Changing a minibinder against an ASCH domain-containing protein

The target is an ASCH domain-containing protein from a Gammaproteobacteria bacterium.

Target sequence: MNIEKFLQKASEAGVPPMSGGRLVARRLGSTHEMCDLLLGLVISEQKTCTYSLVELLEEEGGLLEPGDRIVFLGADRRPRCVVELDDCEQLAFDEVNERHTAGEGPAAREVRVWRKIHAAYWGKWLKSRGQEFHEQVPVMWQSFRLLYPRPDSPKEA

Starting binder sequence: SAYEEAERIVEEYFDPETRELAKELIKAIRSGSREDYERALEALFEAVEKDDKYIELAIFAVYAFANLLITGDPERIIRRFVRVLRRFARRQ

In silico complex, binder last:
Amino acid sequence: MNIEKFLQKASEAGVPPMSGGRLVARRLGSTHEMCDLLLGLVISEQKTCTYSLVELLEEEGGLLEPGDRIVFLGADRRPRCVVELDDCEQLAFDEVNERHTAGEGPAAREVRVWRKIHAAYWGKWLKSRGQEFHEQVPVMWQSFRLLYPRPDSPKEA
Amino acid sequence: SAYEEAERIVEEYFDPETRELAKELIKAIRSGSREDYERALEALFEAVEKDDKYIELAIFAVYAFANLLITGDPERIIRRFVRVLRRFARRQ
Repeated sequence: MNIEKFLQKASEAGVPPMSGGRLVARRLGSTHEMCDLLLGLVISEQKTCTYSLVELLEEEGGLLEPGDRIVFLGADRRPRCVVELDDCEQLAFDEVNERHTAGEGPAAREVRVWRKIHAAYWGKWLKSRGQEFHEQVPVMWQSFRLLYPRPDSPKEA
Repeated sequence: SAYEEAERIVEEYFDPETRELAKELIKAIRSGSREDYERALEALFEAVEKDDKYIELAIFAVYAFANLLITGDPERIIRRFVRVLRRFARRQ
């Protein structure tokens, strides 16, 4: 299913149209197994935040803001869920603390664990671009809520 | 069983260091024990500091444990790990 049809299904399921803001599509995880694990956490609402290098977001057309939406893609680049950003904060890597990591899945919400996996992942990515990882690399923390598939107990106003 | 498959791949295709890292993770998935998991994860983090080839295993371990805690389904996790192990074996 392509993104256009996926969003049409989301609309038919009651996801409200955007009242402005950006819609971006991004892959969550680098392998089929990792995409499956991470998407499972998002769709079960156990993962309610994500992180991006600011440099990457700037290359993709700019930073995201509350009210923007992300379509998360699987390894096959097919859409799997839609989230809407509630809060965004740009910070240095070494400024990420428990307030930010609270929205990760159970194992990754410990700041020490979060730091190890993201330093490793982003370090490899930066190295492939001829750059060095450092503790002050700009990161965007993005808090979100699941829109589609609809949560098990949709919240009413 | 997926555990038997995982152990076979590890014994047949992996060097001794990678084998021990993978076996610790298999043990942690089987037991569901936080102690076994933390031991496996710390060993993987130390290995990543020396060689970035272990990055995928370390990240898998973190999110596999998160999924195990939520679902209580080690069989699903070990089946995914078999695929990770096969991919790792092909890179050798």

Every structure and binding outcome here comes from computational prediction, not measurement.

What is the verdict on changing the binder's E to M at position 42, E to A at 56 and A to Y at 66? Unfavorable: predicted binding is far weaker, so the starting binder remains the template, the best design so far. In it, E42 forms a salt bridge with target R112, E56 sits near the like-charged target E33, and A66 rests against target L41. The variant cannot be placed reliably on the target. Tyrosine may be too bulky at 66, but no single change can be blamed.

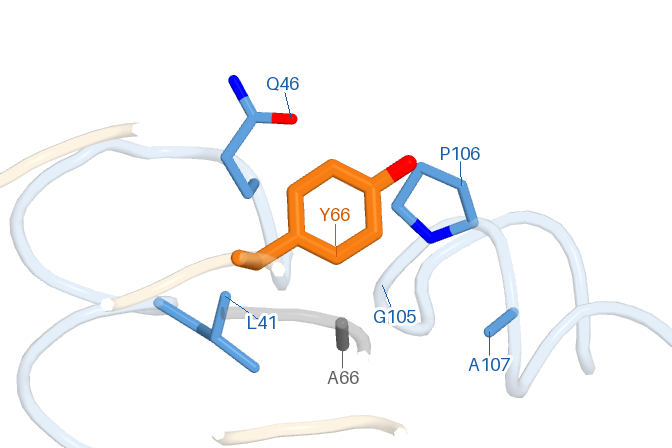
A to Y at position 66 near target L41, Q46 and P106, with the old side chain gray, the new one orange and target residues blue. Only one of the repeated predictions is pictured each time, with dashes for its possible hydrogen bonds; the text counts only contacts that most of the models share.

Would V to L at position 62 be a step backward? Yes, predicted binding worsens greatly. From the binder's fourth helix, both side chains meet target A107, A108, V113 and I117, but with leucine, binder Y63 loses target A108 and I117. The longer side chain may disturb a snug hydrophobic fit.

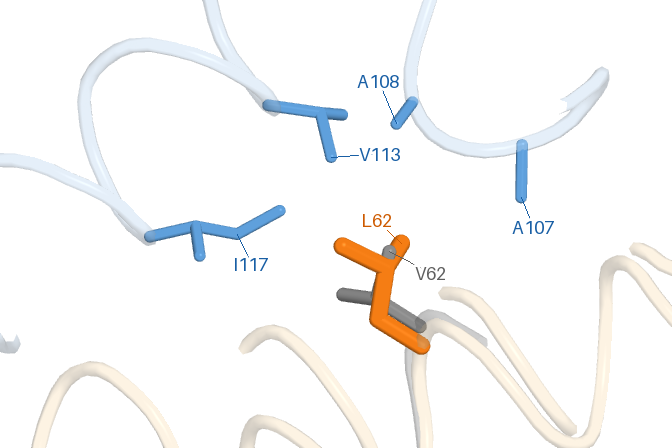
V to L at position 62, with target A107, A108, V113 and I117.

Is a design with V to Y at position 48, V to Y at 62 and R to N at 83 likely to gain or lose affinity? It is predicted to lose a great deal. Y48 lies against target A120, which valine only grazed, and N83 replaces a salt bridge to target E33 with a hydrogen bond. Y62 keeps valine's partners, but binder Y63 again loses target A108 and I117. Crowding at 62 is plausible, though not isolated here.

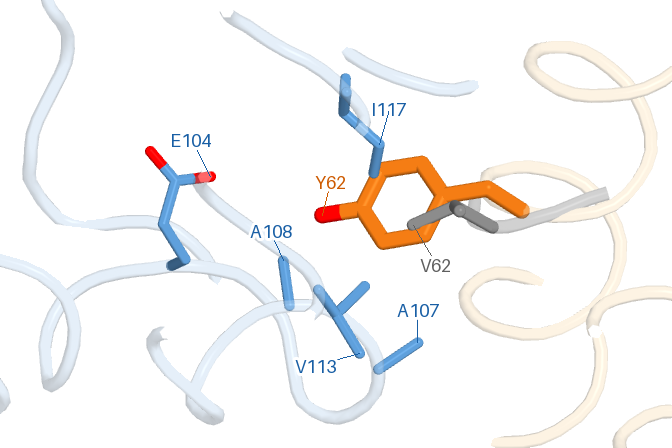
V to Y at position 62, with target E104, A107, A108, V113 and I117.

Is it favorable or unfavorable to combine E to K at position 42, I to P at 59 and A to Q at 66? Strongly unfavorable, by prediction. K42 gives up the bridge to target R112, P59 loses target Y121, and Q66 trades target L41 for G105, P106 and A107. Proline may distort the fourth helix, but its effect cannot be separated from the others.

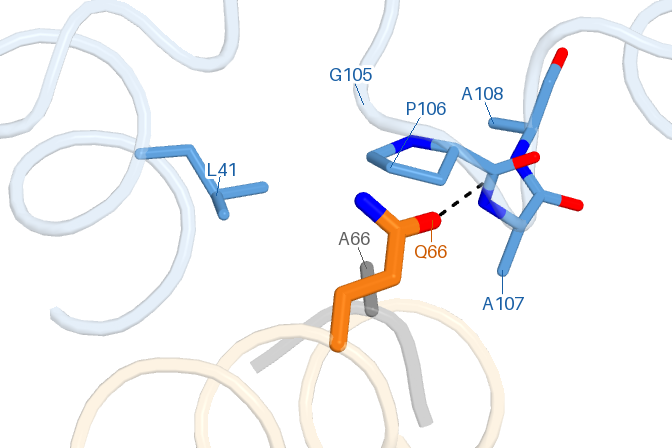
A to Q at position 66, with target L41, G105, P106 and A107.

What is the verdict on F to D at position 45? Unfavorable: much weaker computed binding. F45, on the binder's third helix, covers target V113, K116 and I117. Aspartate forms salt bridges with target R112 and K116 but leaves V113 and I117, while binder E42 loses its own bridge. New charge pairs seem a poor substitute for the ring's nonpolar surface.

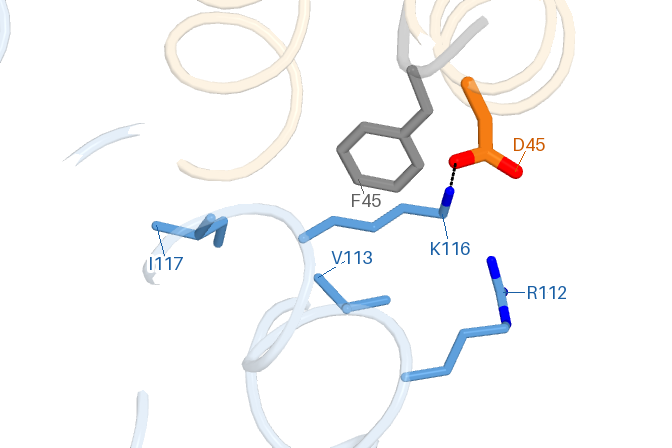
F to D at position 45, with target R112, V113, K116 and I117.

Would A to H at position 58 be a step backward? No, it is a predicted step forward, and this design becomes the template. Alanine, on the fourth helix, has no lasting target contact, whereas histidine brushes target V113 and K116. Binder F45 also gains target R112, and binder V48 gains target K116. Histidine may fill a gap and help its neighbors settle.

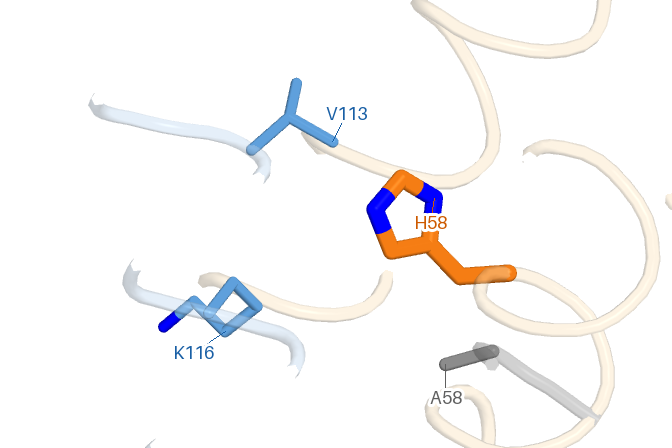
A to H at position 58, with target V113 and K116.

Is E to T at position 42 likely to gain or lose affinity? Likely neither: predicted affinity holds, and the template stays. Threonine drops the salt bridge to target R112, and the one between binder E49 and target K116 goes too. Neither appears essential, perhaps because water competes well for such charges.

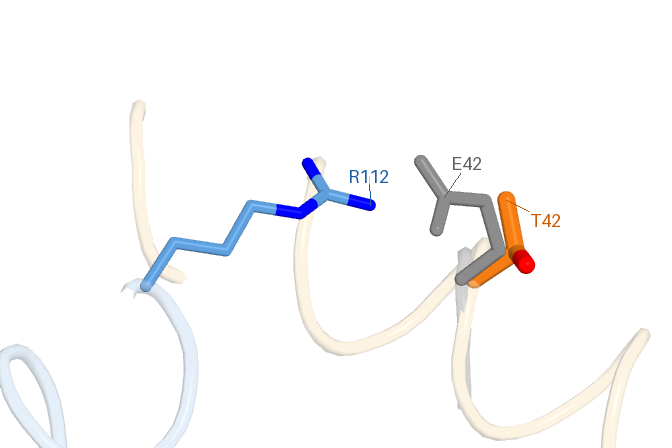
E to T at position 42, with target R112.

With H58 in the binder, is V to L at position 62 favorable or unfavorable? The prediction is again strongly unfavorable. Leucine keeps valine's target partners. Binder E49 loses its bridge, but that loss was just tolerated, so poor fit at 62 is the likelier cause.

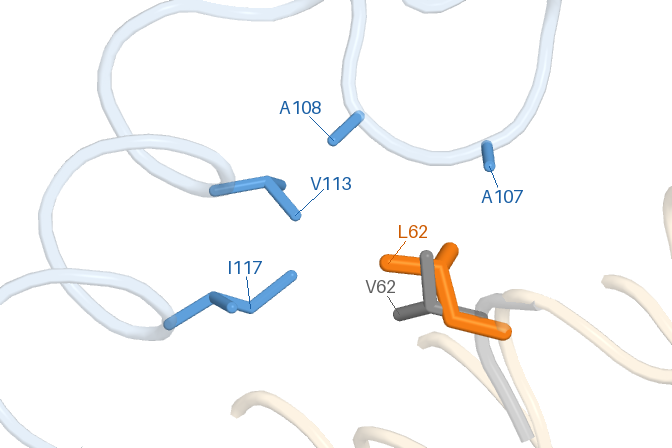
V to L at position 62, among target A107, A108, V113 and I117.

What is the verdict on F to Q at position 45? Unfavorable: weaker predicted binding. Phenylalanine now touches target R112, V113 and K116, and glutamine keeps only R112. The bridge to target K116 passes from binder E49 to D52. As with aspartate, a polar side chain seems unable to replace the broad ring.

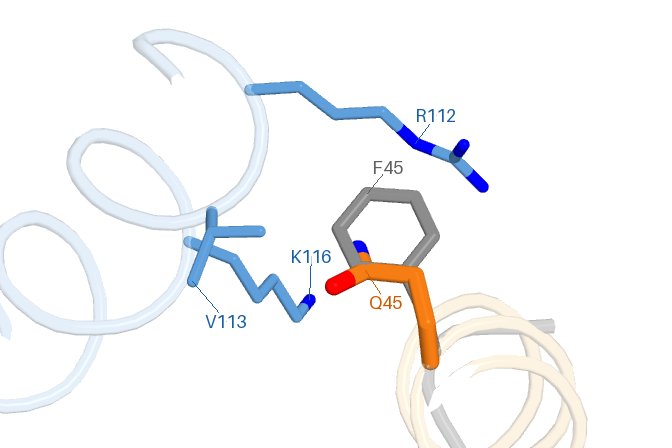
F to Q at position 45, with target R112, V113 and K116.

Would I to M at position 70 set the binder back? Yes, modelled binding worsens. Both residues reach from the fourth helix to Q46 in a target loop, while elsewhere binder R87 loses target T31. Methionine's length and flexibility may carry a cost, but the contacts give no clear explanation.

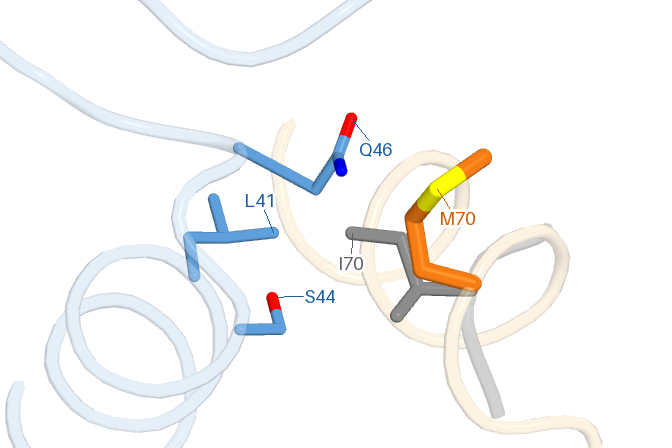
I to M at position 70, with target L41, S44 and Q46.

Is V to I at position 62 likely to raise or lower affinity? It is expected to lower it sharply. Isoleucine meets the same target residues as valine, while binder V48 loses target K116. Since isoleucine keeps valine's branching and adds just one carbon, the site appears to have a strict size limit.

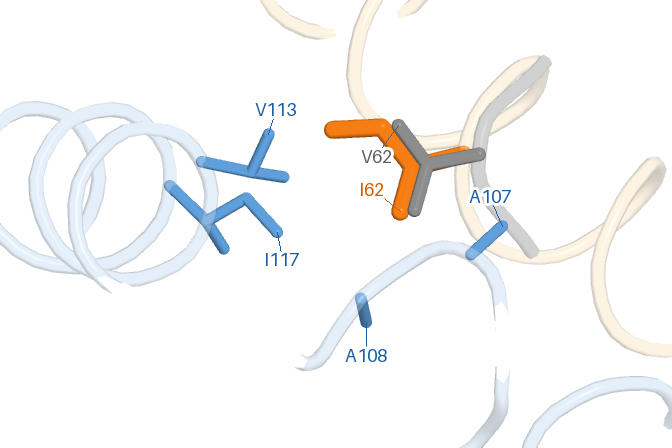
V to I at position 62, with target A107, A108, V113 and I117.

Is I to L at position 59 favorable or unfavorable? Highly unfavorable in the prediction. Leucine keeps target M34 and I117 but loses Y121, and binder Y63 loses target I117. The two side chains are equal in size, which points to shape: leucine branches one carbon farther from the backbone.

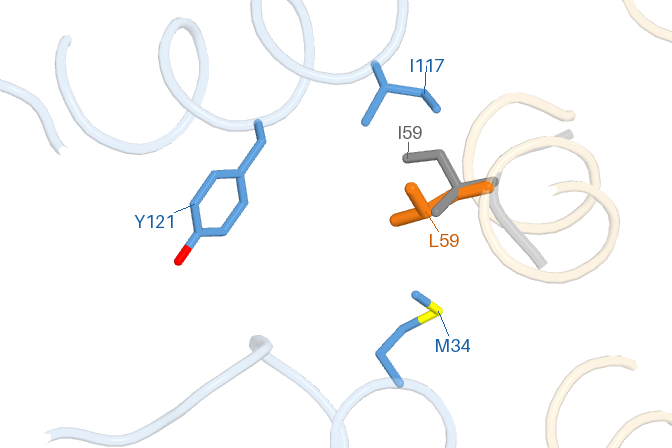
I to L at position 59, with target M34, I117 and Y121.

What is the verdict on I to T at position 59? Favorable: predicted binding is stronger, and T59 joins H58 in the template. Threonine also keeps target M34 and I117 and loses Y121, so that loss alone cannot explain leucine's result. Like isoleucine, threonine branches at the beta carbon, next to the backbone, which may suit this site. The contacts do not show why it does better than isoleucine.

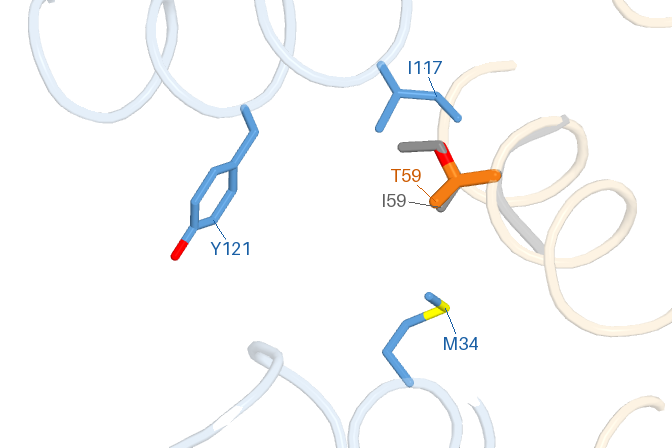
I to T at position 59, with target M34, I117 and Y121.

Would F to Y at position 45, V to A at 48 and R to L at 80 together be a step backward? No, they are a computed step forward, and all three enter the template. Y45 stays aromatic and meets target R112 and K116, where phenylalanine met R112 and V113. A48 keeps valine's contact with target K116. On the fifth helix, L80 gives up arginine's salt bridge to target D36 but extends its packing from target E33 to D36 and L37. Binder E49 and H58 also settle against target K116. Closer packing may explain the gain, though no one change can take the credit.

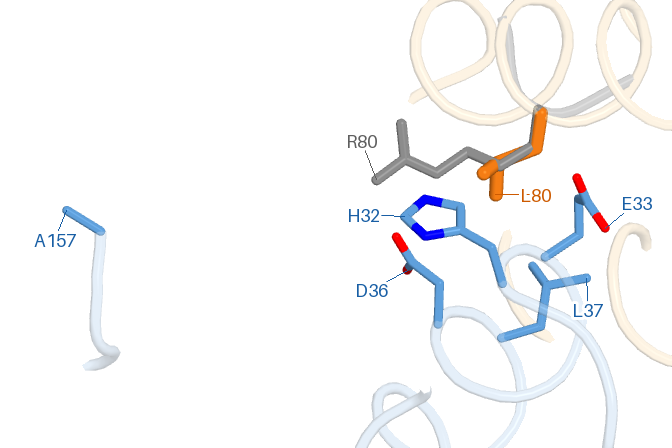
R to L at position 80, with target H32, E33, D36 and L37.

Is I to S at position 70 likely to gain or lose affinity? Probably neither: modelled affinity is about level, and the template keeps isoleucine. Small, polar serine still reaches target Q46, suggesting that this position needs no hydrophobic bulk.

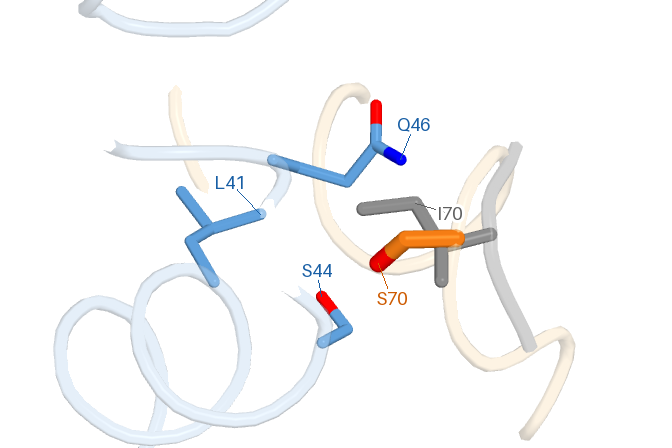
I to S at position 70, with target L41, S44 and Q46.

Is V to F at position 84 favorable or unfavorable? Neither; it is predicted to be neutral and is not kept. Both side chains lie against target E33 from the fifth helix. The ring finds no new partner, and binder R83 and H58 lose their links to target E33 and K116, respectively, at little apparent cost.

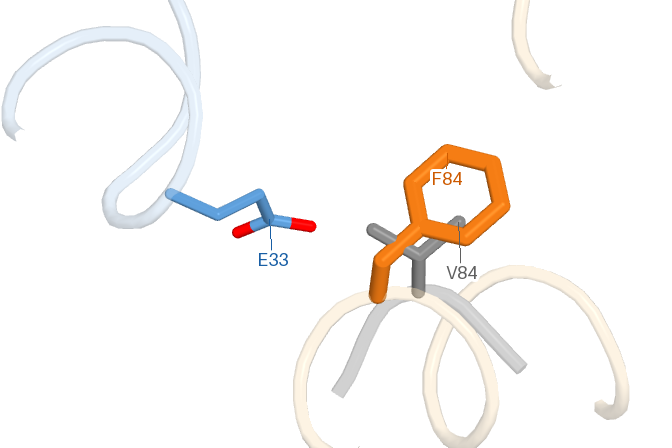
V to F at position 84, with target E33.

What is the verdict on I to V at position 70? Indifferent: predicted binding hardly moves, and the template stands. Valine touches target Q46 as isoleucine does, again suggesting that a shorter side chain suffices.

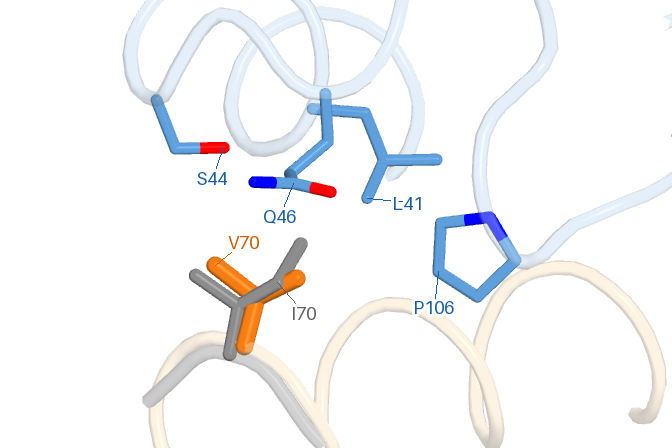
I to V at position 70, with target L41, S44, Q46 and P106.

The best design overall carries Y45, A48, H58, T59 and L80. It is predicted to bind far better than the starting binder, with a confidently modelled interface.

Final binder sequence: SAYEEAERIVEEYFDPETRELAKELIKAIRSGSREDYERALEALYEAAEKDDKYIELHTFAVYAFANLLITGDPERIIRLFVRVLRRFARRQ

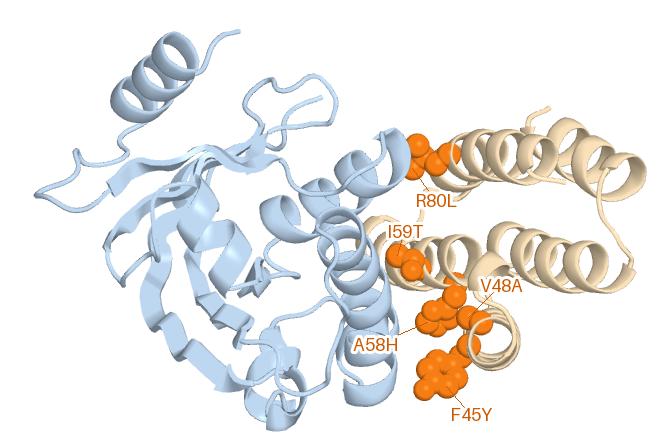
The whole final complex, with the target pale blue, the binder pale orange and side chains that differ from the start as orange spheres.

The predictions favor an interface centered on the binder's fourth helix. Position 62 wants valine against target A107, A108, V113 and I117, and every larger residue tried there comes with a steep predicted loss. Position 59 seems to prefer a beta-branched residue against target M34 and I117, with threonine the best tried, and histidine beats alanine at 58, beside target K116. Binder Y63 covers target M34, L37, L38, L41 and I117, and binder N67 hydrogen-bonds to the backbone of target L37, though neither is tested by a change.

On the flanks, the predictions favor an aromatic ring at binder position 45, against target R112 and K116, while A48 and L80 are supported only in combination with Y45. The salt bridge from binder E42 looks dispensable, position 84 accepts valine or phenylalanine, and position 70 accepts isoleucine, valine or serine. The predictions argue against extra bulk at 62, leucine at 59, aspartate or glutamine at 45, and methionine at 70. Proline at 59 and large residues at 66 are also suspect, although they appear only alongside other changes.